Q: The target is a HicB-like antitoxin domain-containing protein from Bacillota: MKKYFYPAIFSKEGEVYNVKFIDFDDVFTYGVGFDDAYYMAQDALYAMLPEYKDRLPKPTFNYMDIKVKDGDFITMVELDPVEHEKKMSSKTVNTTVTMPDWLKNLADMKGINFSKLLQESLKNELNLL

The starting binder is a nanobody, numbered sequentially along its chain: EVQLVESGGGLVQAGGSLRLFCAASGFTLSDYTVAWLRQAPGKRREWVALILPDGKAYYADSVKDRFTISRDNAKNTVSLQMNSLKPEDTAIYFCARSGRGTPTLWGQGTQVTVSS

Where do they meet?

A: All structures and outcomes here are computed predictions, untested by experiment. The site centers on target Phe28 and Tyr30. Binder Ala35, Leu37 and Trp106 surround the first ring, while Thr33, Ser98 and Arg100 meet the second. CDR3 also reaches the target helix bearing Met40, Asp43 and Ala47.

Q: What does Leu50→Phe + Ser98→Asp + Thr102→Pro do to the binder?

A: Leu50 in CDR2 rests on target Val16; in CDR3, Ser98 meets target Tyr30 and Thr102 grazes target Ala47. The variant is predicted to bind worse. It has no reliable pose, so the cause is unclear.

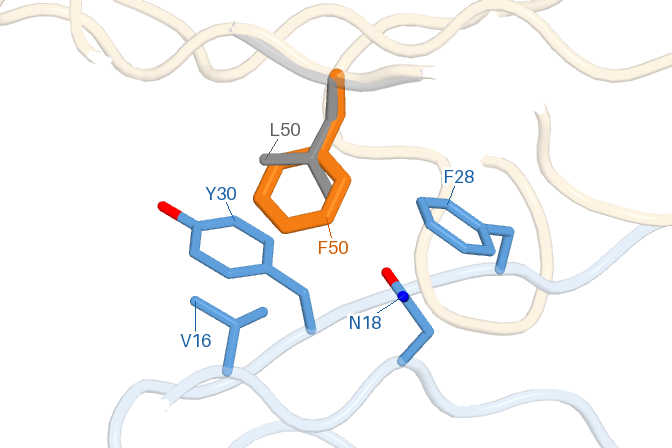
Leu50→Phe overlaid on the earlier pose, with the old side chain gray, the new one orange, and target Val16, Asn18, Phe28 and Tyr30 blue. Each close-up shows one of several predicted models, with close polar atoms joined by dashes; only those that persist from model to model count as bonds in the text.

Q: And Leu50→Ala + Leu52→Tyr?

A: Leu50 touches target Val16, while its CDR2 neighbor Leu52 has no consistent partner. The pair is predicted to be neutral and is not kept. Tyr52 packs and hydrogen-bonds with target Val32 (through its backbone) and Asp36, while Ala50 only brushes target Tyr30. Binder Trp47 trades target Glu13 and Asn18 for Tyr30, and binder Tyr58 leaves target Val16, so gains and losses may cancel.

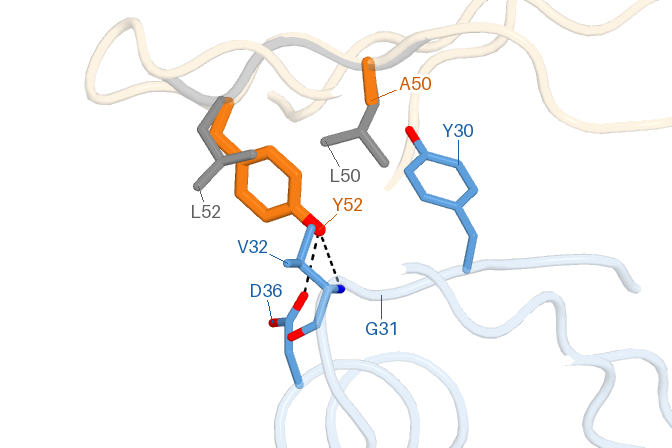
Leu50→Ala + Leu52→Tyr near target Tyr30, Val32 and Asp36, with the old binder overlaid on the new pose.

Q: What about Tyr59→Ser + Ser98→Met?

A: Tyr59 in CDR2 skims target Glu13, and Ser98 lies against target Tyr30. This is expected to hurt badly. No dependable pose emerges, though methionine may be too long for that spot.

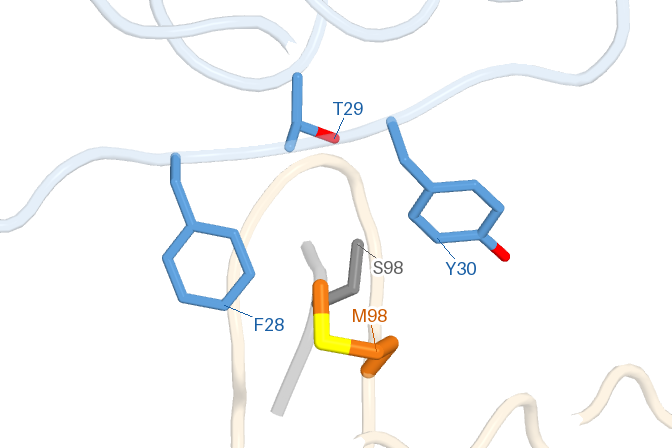
Ser98→Met beside target Phe28, Thr29 and Tyr30.

Q: How does Leu52→His + Arg100→Asp fare?

A: Leu52 lacks a steady contact, whereas Arg100 lies across target Tyr30 and Met40 and forms a salt bridge with target Asp36. The variant is predicted to bind far worse. Its placement is too uncertain to show why.

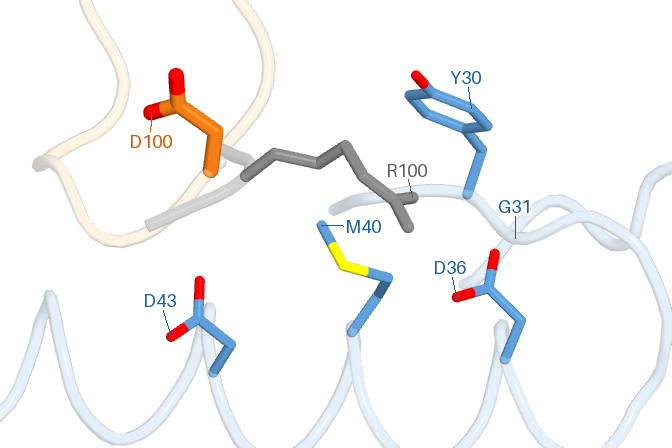
Arg100→Asp near target Tyr30, Asp36, Met40 and Asp43.

Q: And Ala35→Val + Gly101→Arg + Pro103→Ile?

A: Ala35 in CDR1 touches target Phe28, the Gly101 backbone hydrogen-bonds to target Asp43, and Pro103 sits on target Ala47. The set is predicted to be strongly deleterious. The model cannot place it reliably; larger side chains at 35 or 101 might crowd a close fit.

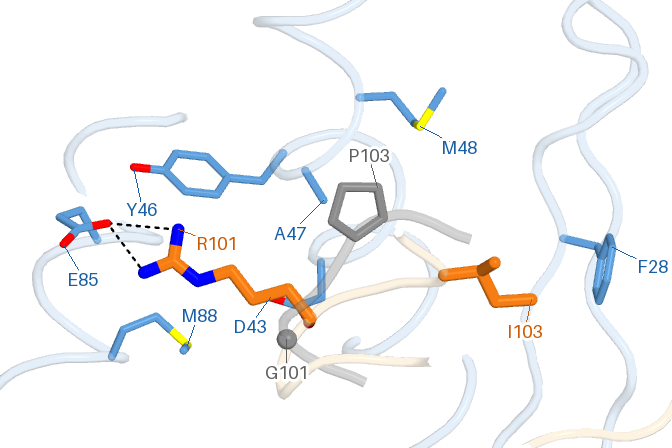
Gly101→Arg + Pro103→Ile near target Phe28, Asp43 and Ala47.

Q: What happens with Gly99→Asp + Gly101→Ile?

A: Gly99 lightly touches target Phe28, Met40 and Asp43, and Gly101 bonds to that same aspartate. These mutations are predicted to destabilize the complex. The pose is unresolved, but CDR3 may need backbone angles that glycine adopts most easily.

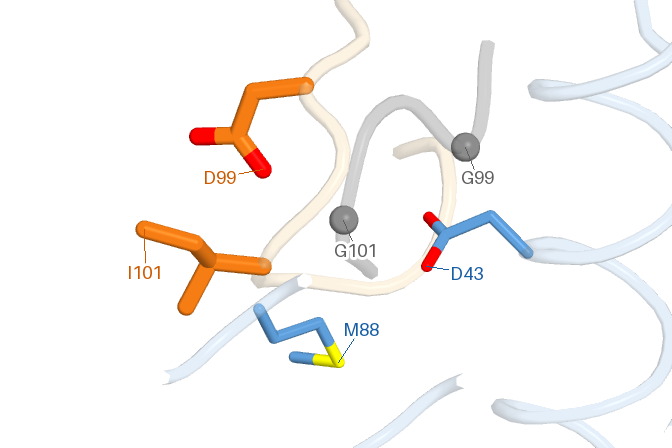
Gly99→Asp + Gly101→Ile with target Asp43 and Met88.

Q: And Gly101→Ile + Pro103→Tyr + Thr104→Tyr?

A: Gly101 and Pro103 meet target Asp43 and Ala47, and Thr104 hydrogen-bonds to the backbone of target Phe28. The combination is expected to hurt. New contacts are uncertain, though tyrosine probably cannot reproduce threonine's short-reach bond.

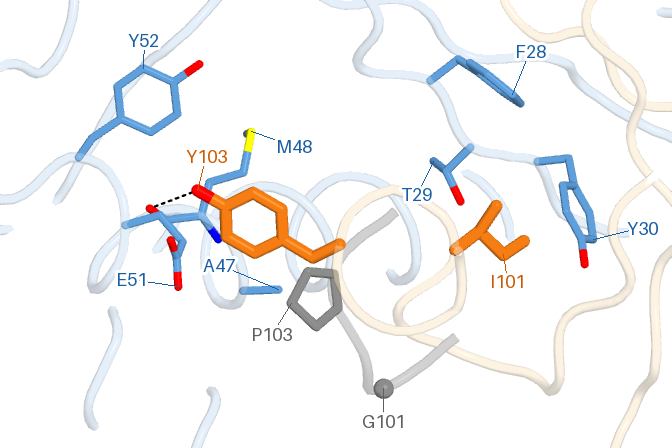
Gly101→Ile + Pro103→Tyr near target Phe28, Ala47 and Glu51.

Q: What of Ala35→Phe + Tyr59→Val + Gly99→Asn?

A: Ala35 sits against target Phe28, while Tyr59 and Gly99 make only glancing contacts. Predicted binding is much worse, with no settled pose. As with valine, position 35 may lack room, but neither variant tests that alone.

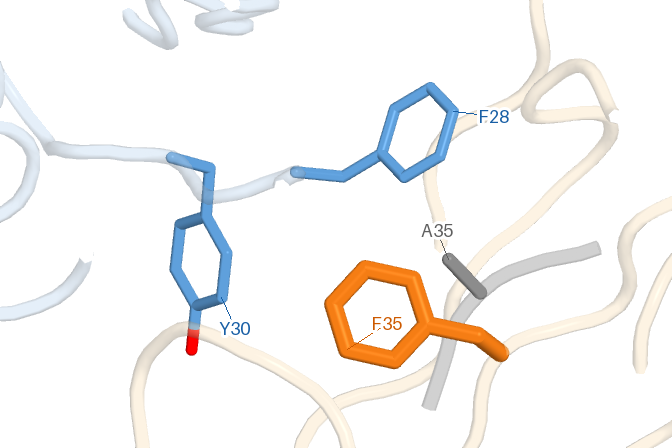
Ala35→Phe beside target Phe28 and Tyr30.

Q: How about Thr33→Ile + Ser98→Val + Arg100→His?

A: All three original residues touch target Tyr30, and Thr33 in CDR1 also hydrogen-bonds to it. The variant is predicted to be harmful. Its contacts cannot be assigned, but changing three partners of one ring could disturb the fit.

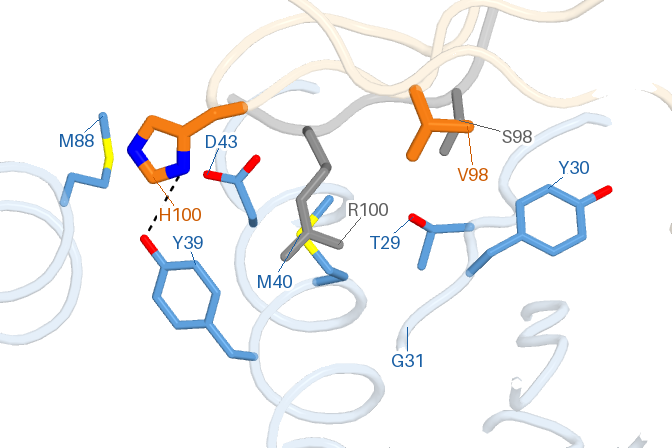
Ser98→Val + Arg100→His near target Tyr30, Met40 and Asp43.

Q: And Thr33→Ser + Ser98→Phe?

A: Again, both original residues contact target Tyr30. This variant is predicted to bind worse and lacks a trustworthy pose. Serine retains a hydroxyl, so the lost methyl group or phenylalanine's bulk might be responsible.

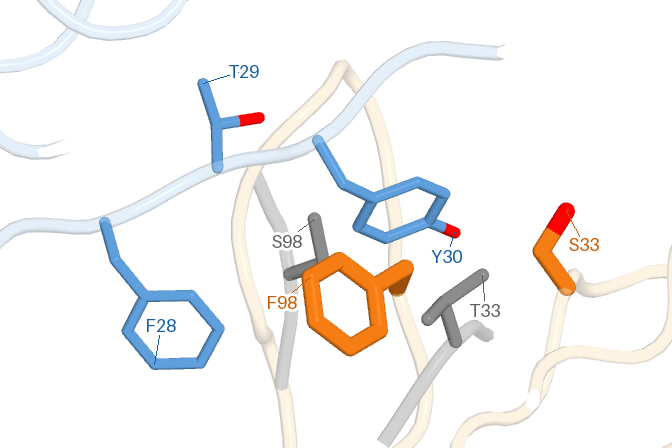
Thr33→Ser + Ser98→Phe beside target Phe28, Thr29 and Tyr30.

Q: What does Thr33→Asp + Tyr58→Ile + Arg100→Asn do?

A: Thr33 and Arg100 share target Tyr30, and Tyr58 in CDR2 leans on target Val16. The set is predicted to destabilize the complex greatly. No clear pose supports an explanation, though burying a charge at 33 could be costly.

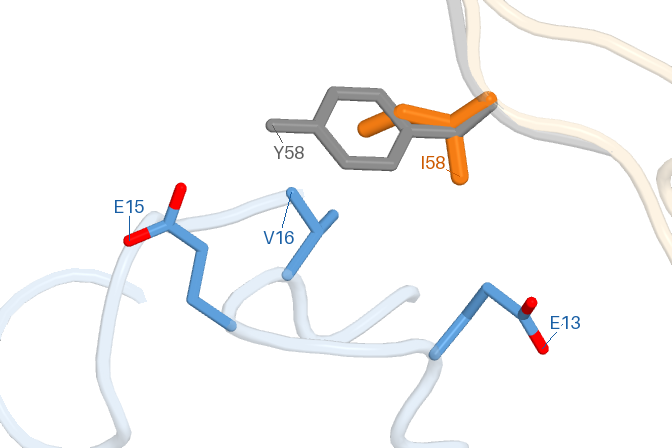
Tyr58→Ile overlaid on the earlier pose, near target Glu13, Glu15 and Val16.

Q: And Pro103→Tyr + Thr104→Tyr?

A: Pro103 rests on target Ala47, and Thr104 bonds to the target backbone at Phe28. The pair is predicted to be deleterious even with Gly101 intact. Its placement is uncertain; two large rings may fit poorly or sacrifice that bond. The starting binder remains the working design.

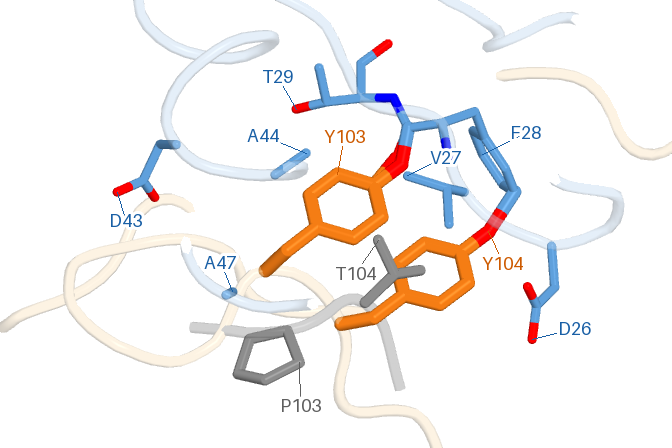
Pro103→Tyr + Thr104→Tyr near target Asp26, Phe28 and Ala47.

Q: What about Arg100→Glu + Thr102→Val?

A: Arg100 contacts target Tyr30, Met40 and Asp36, while Thr102 grazes target Ala47. This is expected to help and becomes the working design. Glu100 packs and hydrogen-bonds with target Tyr39, despite the like charge of target Asp43 nearby. Val102 still only grazes target Ala47, and binder Leu52 gains contact with target Tyr30. The arginine's salt bridge appears dispensable, though neither mutation can be credited alone.

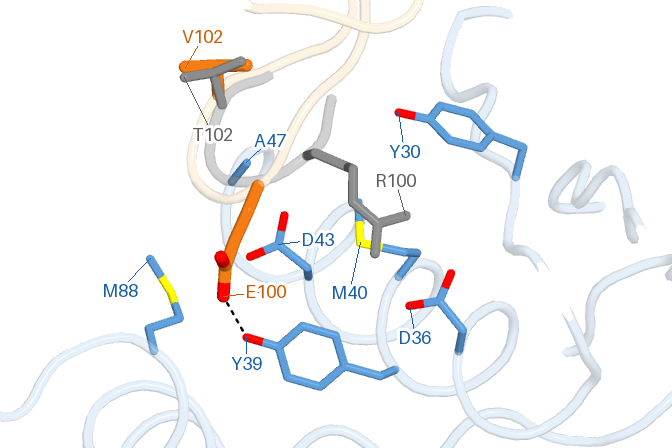
Arg100→Glu + Thr102→Val near target Asp36, Tyr39, Asp43 and Ala47.

Q: And Leu50→Phe + Tyr58→Ile + Tyr59→Leu?

A: In the working design, Leu50 meets target Tyr30, Tyr58 meets target Val16, and Tyr59 skims target Glu13. The variant is predicted to bind worse and is dropped. Phe50 reaches target Val16, Asn18 and Tyr30, Ile58 touches target Glu13 and Val16, and Leu59 stays peripheral. These contacts do not explain the loss.

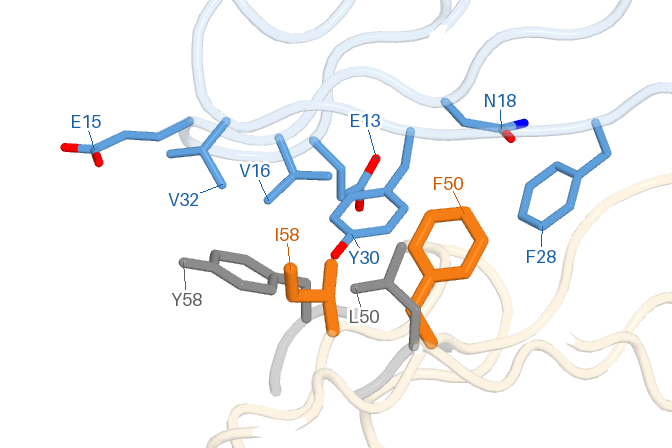
Leu50→Phe + Tyr58→Ile near target Glu13, Val16, Asn18 and Tyr30.

Q: How does Ser98→Pro + Glu100→Pro + Pro103→Lys fare?

A: Ser98 now only brushes target Phe28 and Tyr30, Glu100 bonds to target Tyr39 near Asp43, and Pro103 skims target Ala47 and Met48. The variant is predicted to bind far better and is kept. Pro98 nestles against target Phe28, Thr29 and Tyr30, and Pro100 against target Met40. Lys103 lies along target Ala47 and forms a salt bridge with target Glu51, while binder Thr104 gains packing on target Phe28. The prolines may stiffen CDR3 in a fitting shape, and removing an acid while adding lysine probably suits this acidic helix. Their separate contributions are unknown.

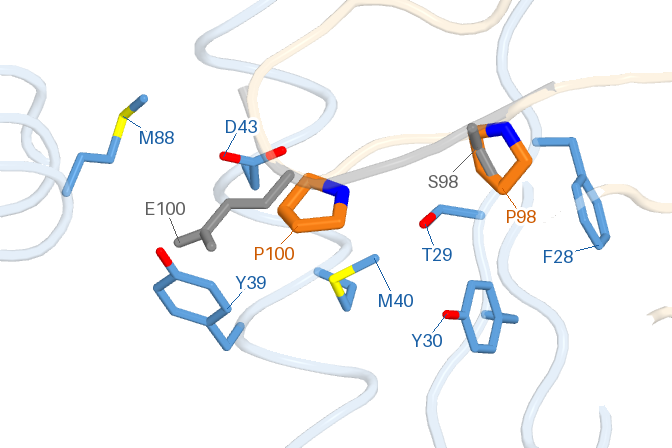
Ser98→Pro + Glu100→Pro near target Phe28, Thr29, Tyr30 and Met40.

Q: Which design is best overall?

A: The one carrying Ser98→Pro + Arg100→Pro + Thr102→Val + Pro103→Lys. It is predicted to bind far better than the start, with moderate confidence in its interface: EVQLVESGGGLVQAGGSLRLFCAASGFTLSDYTVAWLRQAPGKRREWVALILPDGKAYYADSVKDRFTISRDNAKNTVSLQMNSLKPEDTAIYFCARPGPGVKTLWGQGTQVTVSS

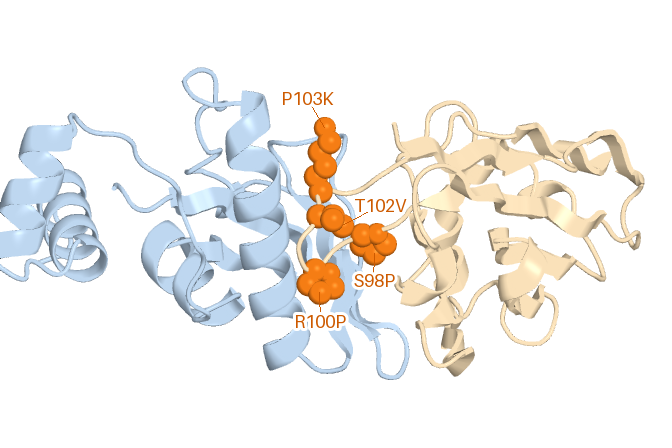
The final complex, with the target pale blue, the binder pale orange and the mutated side chains as orange spheres.

Q: What does this target want from a binder?

A: The predictions favor close packing around target Phe28 and Tyr30. Small Ala35 and hydrophobic Leu37, Trp47 and Trp106 of the binder cover the first; Thr33, Leu50 and Leu52 cover the second; and compact Pro98 spans both. Along the target helix they favor nonpolar proline at binder position 100 and a long, positive side chain at 103, with binder Gly101 and Thr104 retained for their hydrogen bonds.

They disfavor variants that enlarge binder Ala35, replace Thr33, Tyr58, Gly99 or Gly101, put aspartate, valine, methionine or phenylalanine at 98, or pair tyrosines at 103 and 104. Every mutation comes in a combination, so these single-position preferences remain inferences.